The target is a CheY-like receiver domain-containing protein from Sphingomonadales.

Target sequence: MHVLIIEDEPLIAMSIQDALEDAGATSFHIVENEADAVMSARDHRPGFITSDVQLKQGTGPAAVRTIRHELGEIPVIFVTATPERCIPCDPPGSVLAKPFANDDLGRAFREALAA

Starting nanobody: EVQLVESGGGVVQPGGSLRLSCAASGFTISDYAMYWYRQAAGIERELIASIFSGGVTRYVKSVKGRFTISRDNSENTMYLQMNSLRAEDTGLYYCAKNVYPNFYIVDRNGRFMHYWGQGTLVTVSS

Co-folded model of the target and the binder:
Amino acid sequence: MHVLIIEDEPLIAMSIQDALEDAGATSFHIVENEADAVMSARDHRPGFITSDVQLKQGTGPAAVRTIRHELGEIPVIFVTATPERCIPCDPPGSVLAKPFANDDLGRAFREALAA
Amino acid sequence: EVQLVESGGGVVQPGGSLRLSCAASGFTISDYAMYWYRQAAGIERELIASIFSGGVTRYVKSVKGRFTISRDNSENTMYLQMNSLRAEDTGLYYCAKNVYPNFYIVDRNGRFMHYWGQGTLVTVSS
Repeated sequence: MHVLIIEDEPLIAMSIQDALEDAGATSFHIVENEADAVMSARDHRPGFITSDVQLKQGTGPAAVRTIRHELGEIPVIFVTATPERCIPCDPPGSVLAKPFANDDLGRAFREALAA
Repeated sequence: EVQLVESGGGVVQPGGSLRLSCAASGFTISDYAMYWYRQAAGIERELIASIFSGGVTRYVKSVKGRFTISRDNSENTMYLQMNSLRAEDTGLYYCAKNVYPNFYIVDRNGRFMHYWGQGTLVTVSS
């Protein structure tokens, strides 16, 4: 499964990649801003998205809105230091607080795919 | 014209060390994520190490702690220092990049990489 990771801190992006590889994902694009997230999704449609909420350039929610508008529904986990700003998430998606355990992300990923 | 030229491959005994170079031309390596892949006979090409445009490095489990990726931006060259070599490290080693600056692509077999070197052969044998 191809996963798009929207995260502007490389070490966090690597942790997300590690957890999702352990949970069965096989291909990743990692992008650091909203515009690149949209371009990446057009280049290779992801089966799943993990996204920060705030980015140095743009936002994860805005990227997800644009991607879903153009490419249809894709399951999303928002990974954020401020999970209270996603109650409810707009656009809709699961929420995981930073910092996170790799097992927690892997479980959230499997649960989101099973739904 | 984008070119990637690997060098430094050779024959080495188990436990030995080797340093590979990837000389880049036609672009600035610090603007891109750069990758090392290897291919053993009869096996698909596999990603082994990468370096983000910002300099953070990444390794697959089988080489972590033994291999070190680095780059010299003034020489426009990427390196792979390989220590504690094993027979299973035998193969053709490639450097690669994609078309997009600032993208980091994790692609186990390199199917979305656009630029490849010709490879340099590493043989680990007793």

All structures here are modelled, so every effect on binding is a prediction rather than a measurement.

## Mutant 1

Arg58→Leu, in CDR2 of the binder (numbered sequentially), is predicted to bind worse than the starting design. The edit trades a positive charge for a shorter hydrophobic group, but neither version docks reliably enough for contacts to explain the result. The starting design remains the current lead.

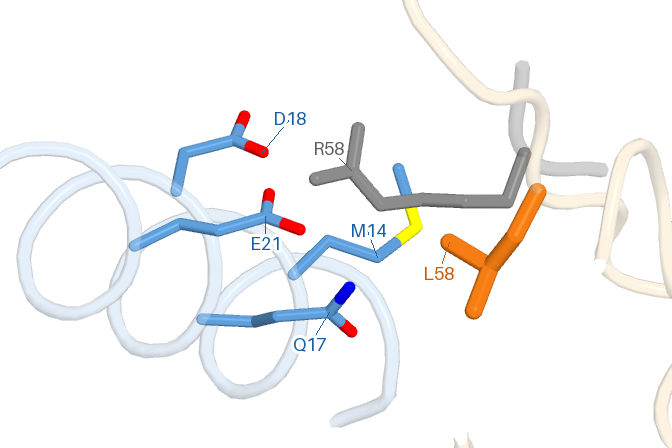
Arg58→Leu, with the old side chain in gray, the new one in orange, and target Met14, Gln17, Asp18 and Glu21 in blue. These views use one predicted model apiece and draw its polar contacts as dashes; the text follows the consensus of the predictions, so the two can differ.

## Mutant 2

With Arg58→Phe and, in CDR3, Ile105→Phe, computed binding goes down. Adding two aromatic rings leaves the binding mode unresolved, and their effects cannot be separated.

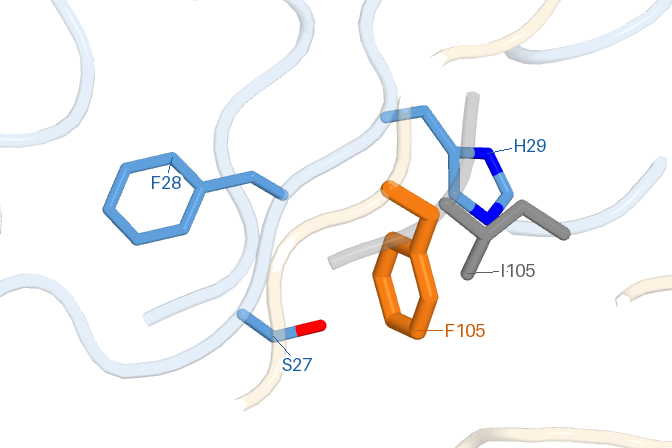
Ile105→Phe with target Ser27, Phe28 and His29.

## Mutant 3

Pairing Ile105→Tyr with Arg108→Lys in CDR3 is expected to hurt. One edit adds bulk and the other preserves charge, but there is still no dependable complex to interpret.

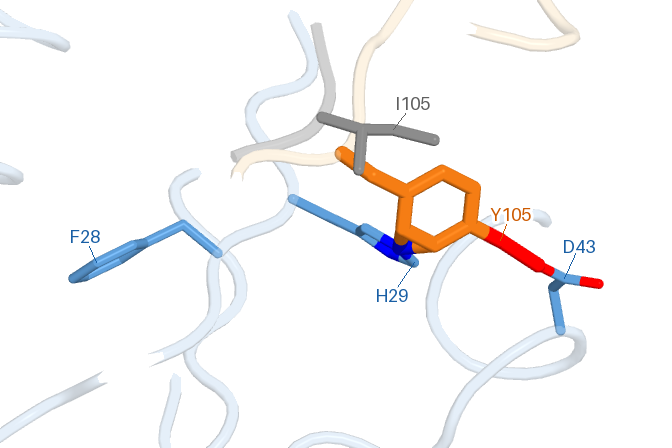
Ile105→Tyr with target Phe28, His29 and Asp43.

## Mutant 4

For Phe52→Trp in CDR2, predicted affinity is higher. The nanobody now settles into a well-defined position, with Trp52 against Pro10 and Met14 on a target helix and Ile30 on a target strand. The larger indole probably covers this hydrophobic patch more fully than a phenyl ring can. This mutant becomes the current lead.

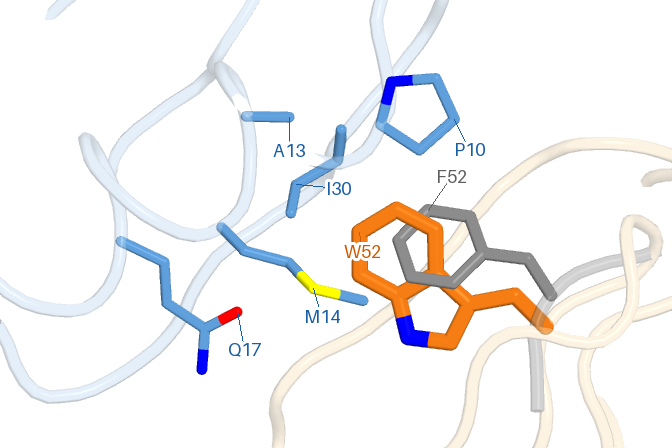
Phe52→Trp with target Pro10, Ala13, Met14, Gln17 and Ile30.

## Mutant 5

Tyr100→Gln in CDR3 sends computed binding sharply down. In the current lead, the tyrosine rests on target Met39 and Asp43, both helical, and hydrogen-bonds to Asp43. With glutamine, the binder can no longer be placed reliably. Glutamine can also donate a hydrogen bond, so the missing ingredient may be the ring's reach or packing surface.

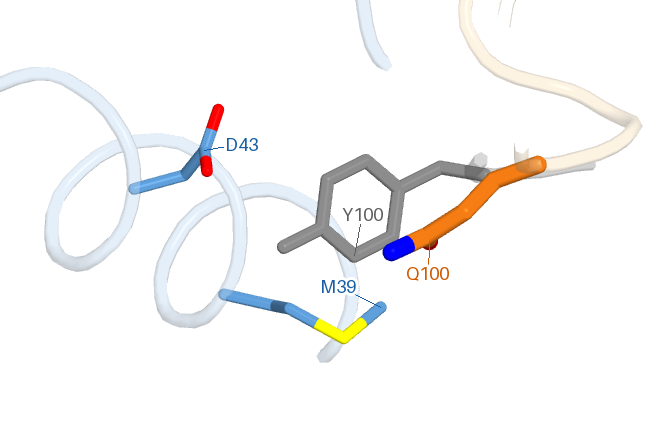
Tyr100→Gln with target Met39 and Asp43.

## Mutant 6

A mutant carrying Trp52→Val, Tyr100→Trp, Val106→Gln and Phe112→Ser is predicted to bind far worse. Before the edits, Val106 lies against target Gln17 and Phe28, sharing a backbone hydrogen bond with the latter, and Phe112 meets target His44. Afterwards no convincing complex forms. Shrinking Trp52 and enlarging Tyr100 are both plausible causes, though neither is isolated here.

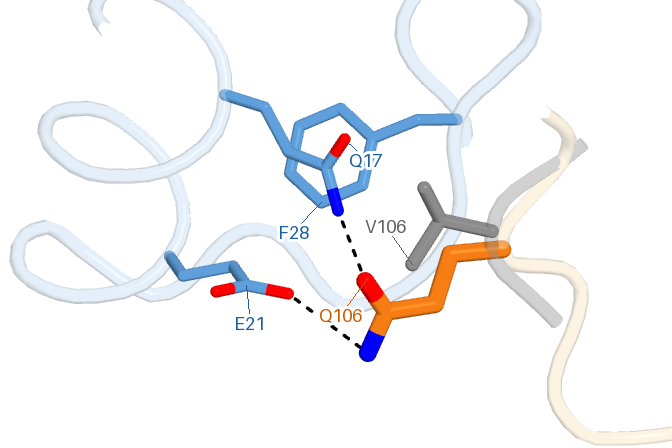
Val106→Gln with target Gln17, Glu21 and Phe28.

## Mutant 7

With Tyr100→Val, predicted affinity is much lower. The docking becomes uncertain, presumably because valine, although hydrophobic, is too short to replace the tyrosine across target Met39 and Asp43.

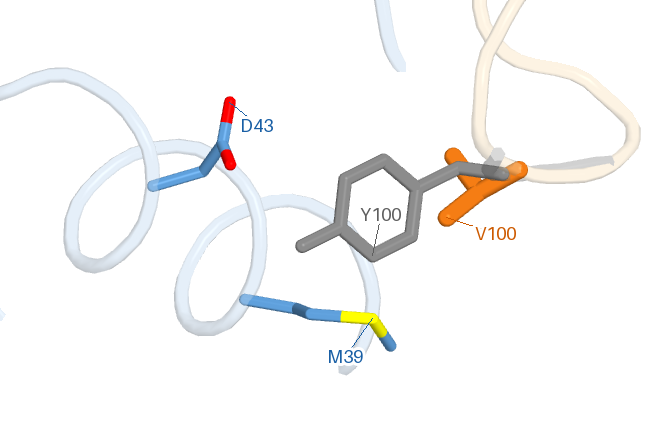
Tyr100→Val, laid onto the earlier design's pose, with target Met39 and Asp43.

## Mutant 8

Tyr100→Gly is expected to hurt badly. Glycine offers no side chain to target Met39 and Asp43 and may loosen the loop, and the model finds no settled binding mode. Polar, small hydrophobic and minimal replacements all fall well short, so the current lead keeps its tyrosine.

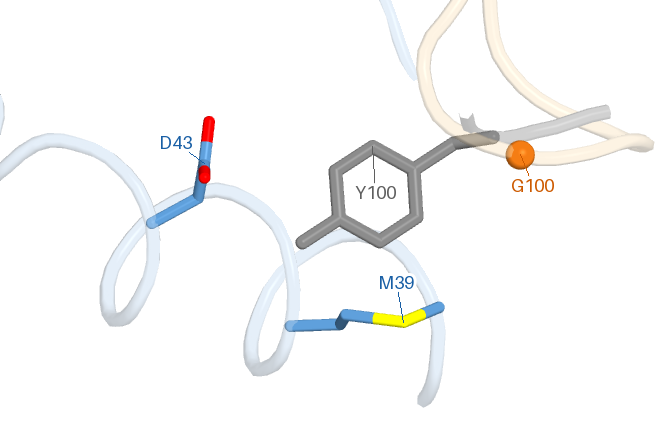
Tyr100→Gly with target Met39 and Asp43.

## Mutant 9

When Trp52→Phe, Asn102→Phe and Phe103→Arg are combined, computed binding drops steeply. In the current lead, Asn102 only grazes target Ile30 and Glu32, while Phe103 sits against target Val31, Asp36, Met39 and Ser40. The mutant has no trustworthy placement. Undoing the tryptophan could be enough to cause that, so it says little about the other two edits.

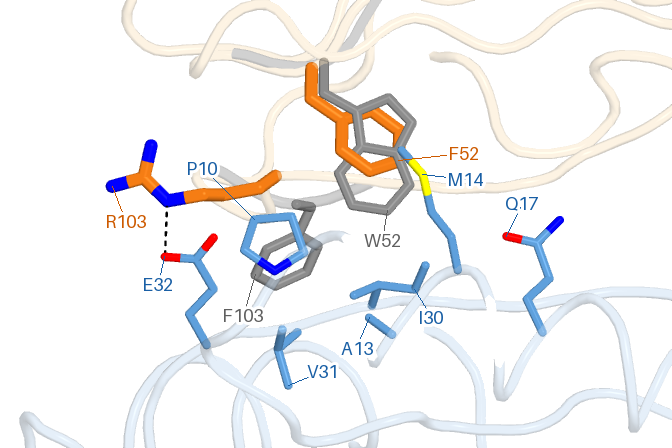
Phe103→Arg and Trp52→Phe with target residues including Pro10, Met14, Ile30 and Val31.

## Mutant 10

Together, Phe103→Ile and Val106→Gln are expected to help. Ile103 keeps target Val31 and Ser40, gives up Asp36 and Met39, and picks up His29, shifting its contacts from helix toward strand. Gln106 preserves valine's packing against target Gln17 and Phe28, along with the backbone hydrogen bond.

Elsewhere, binder Arg58 trades its hydrogen bond to target Gln17 for packing and gains a salt bridge to Glu21, while binder Arg108 reaches target Thr26. The pair may seat the loops better, though neither edit can take the credit alone. Both enter the current lead.

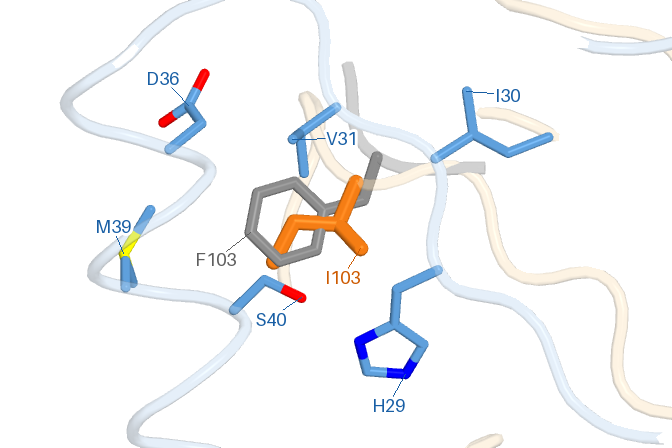
Phe103→Ile with target residues including His29, Val31, Met39 and Ser40.

## Mutant 11

Arg58→Leu with Tyr104→Asn leaves predicted affinity far lower. In the current lead, Arg58 lies along target Met14 and Gln17 and forms salt bridges with Asp18 and Glu21. Tyr104 covers target Ile30 and Glu32 and hydrogen-bonds to Ile30, backbone to backbone. Leucine cannot pair with the acids and asparagine offers less surface, either of which might explain why the docking loses definition.

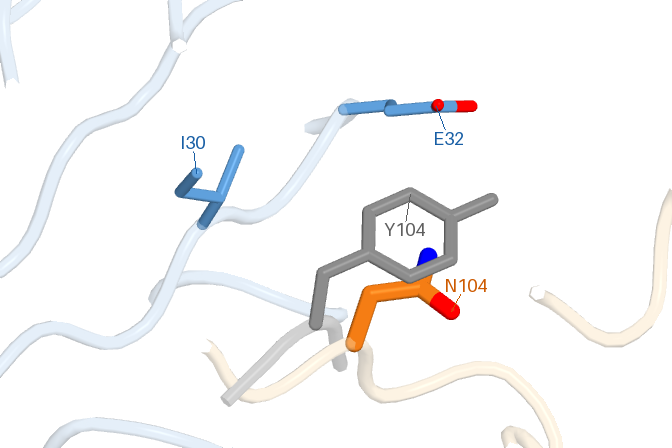
Tyr104→Asn with target Ile30 and Glu32.

## Mutant 12

With Trp52→Phe, Arg58→Phe and Gln106→Leu, the nanobody is predicted to bind much worse. No reliable complex remains. I suspect the loss of the indole over target Pro10, Met14 and Ile30 and of the charge facing Asp18 and Glu21, since leucine could in principle keep the backbone bond to target Phe28.

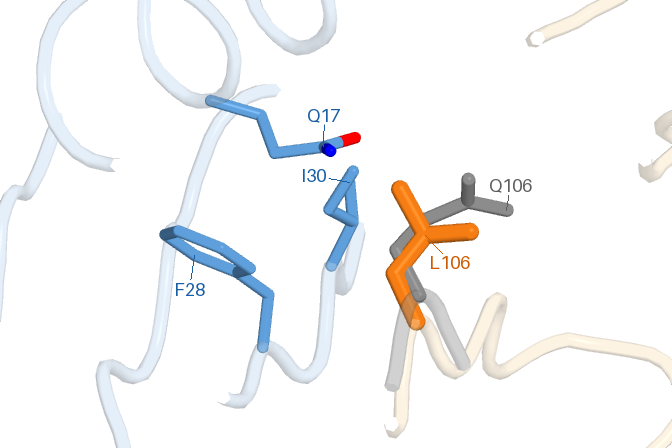
Gln106→Leu with target Gln17, Phe28 and Ile30.

## Mutant 13

Thr57→Ser in CDR2, with Ile105→Asn and Asp107→Thr in CDR3, takes computed binding up substantially. Position 57 still just brushes target Met14, and position 105 still leans on target His29. Thr107 keeps the hydrogen bond to target Ser27 and adds packing there, while binder Phe112 gains contact with target His2. These modest changes do not readily explain so large a gain. All three edits pass into the current lead.

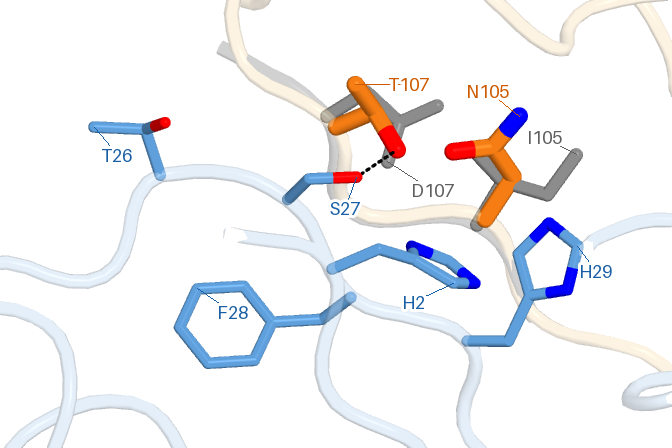
Asp107→Thr and Ile105→Asn with target His2, Thr26, Ser27, Phe28 and His29.

## Mutant 14

The combination of Tyr100→Leu, Thr107→Ser, Arg111→Glu and Phe112→Leu is expected to hurt considerably. The complex stays defined, but Leu100 reaches only target Asp43 and loses Met39. Ser107 gives up the hydrogen bond and merely skims target Thr26 and Ser27. Glu111 makes a glancing contact with Ser27 where arginine had no stable partner, and Leu112 retains target His2 and His44.

Binder Asn105 gains a hydrogen bond to target His29, while binder Arg108 leaves Thr26. Thinner contacts at 100 and 107 may contribute to the loss, as may added negative charge near an acidic target.

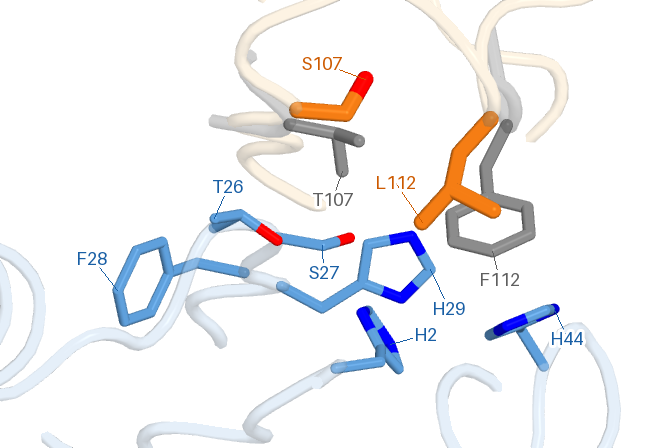
Phe112→Leu and Thr107→Ser with target residues including His2, Thr26, Ser27 and His44.

## Mutant 15

For Asn105→Ile, Thr107→Asp, Phe112→Gly and His114→Asp together, predicted affinity is higher. The first two restore the starting residues, with Ile105 against target His29 and Asp107 keeping the hydrogen bond to target Ser27 without the extra packing. Gly112 lets go of target His2 and His44, and Asp114 loses histidine's faint contact with target Asp43.

Binder Arg111, however, now lies against His44 and hydrogen-bonds to it. Removing the phenyl ring may give the arginine room, although no single edit tests that idea. This mutant takes over as the current lead.

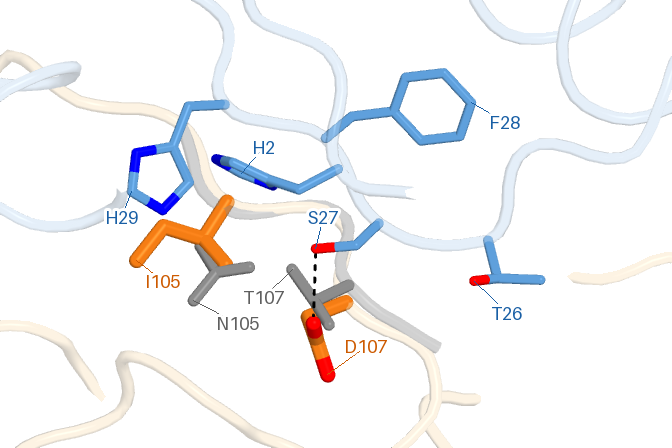
Thr107→Asp and Asn105→Ile with target His2, Thr26, Ser27, Phe28 and His29.

## Mutant 16

With Asn102→Lys, Gln106→Ile, Asn109→Tyr and Met113→Leu, all in CDR3, computed binding goes down a long way. Position 102 stays at the fringe of the interface, and 109 and 113 have no lasting target contact before or after. Ile106 keeps its packing and backbone bond and adds target Ile30, but loses the hydrogen bond that glutamine makes to target Gln17 in the current lead.

Also lost are the salt bridge from binder framework Lys61 to target Asp22 and the hydrogen bonds from binder Asp107 and Arg111 to target Ser27 and His44, respectively. This suggests a wider shift in fit that cannot be pinned on one edit.

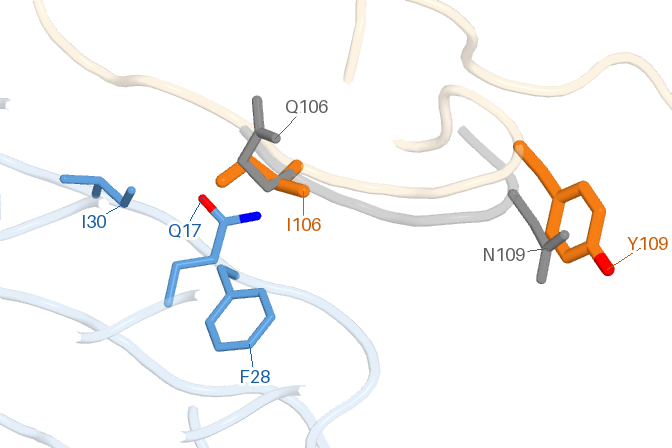
Gln106→Ile and Asn109→Tyr with target Gln17, Phe28 and Ile30.

## What the target wants

The best design overall is mutant 15, which is predicted to bind far better than the start. It carries Phe52→Trp, Thr57→Ser, Phe103→Ile, Val106→Gln, Phe112→Gly and His114→Asp.

Its sequence: EVQLVESGGGVVQPGGSLRLSCAASGFTISDYAMYWYRQAAGIERELIASIWSGGVSRYVKSVKGRFTISRDNSENTMYLQMNSLRAEDTGLYYCAKNVYPNIYIQDRNGRGMDYWGQGTLVTVSS

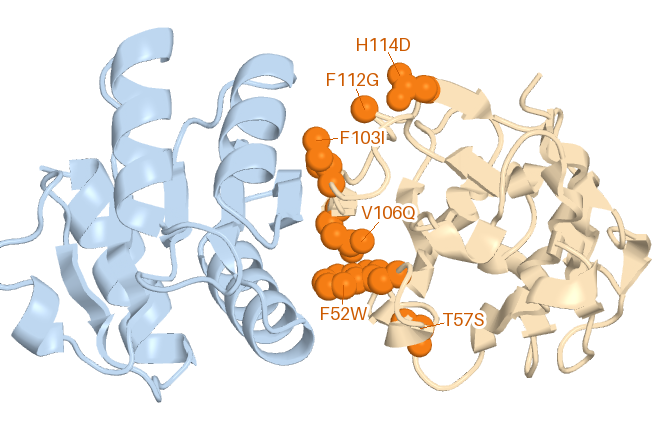
The final complex, with the target in pale blue, the binder in pale orange and the side chains that differ from the start as orange spheres.

The predictions favor a large aromatic at binder position 52, where tryptophan covers target Pro10, Met14 and Ile30 and is the only gain traced to a single edit. Binder Val56 adds to the cover on Met14. Positive charge appears to suit the neighboring acidic patch, with binder Arg58 facing target Asp18 and Glu21, and binder Lys61 facing Asp22.

In CDR3, the models favor a stretch running along the target strand, with backbone hydrogen bonds from binder Tyr104 to target Ile30 and from binder Gln106 to target Phe28. Around it, they favor tyrosine at 100 over target Met39 and Asp43, a hydrophobic residue at 103 against Val31, and side chains at 106, 107 and 111 that can hydrogen-bond to target Gln17, Ser27 and His44, respectively. Position 105 accommodates isoleucine or asparagine, and 112 need not touch the target.

The clearest things to avoid are returning Trp52 to phenylalanine and replacing Tyr100 with a smaller, nonaromatic residue. Hydrophobic replacements for Arg58 and losses of CDR3 hydrogen bonds also accompany lower predicted affinity, though most of that evidence comes from combined edits.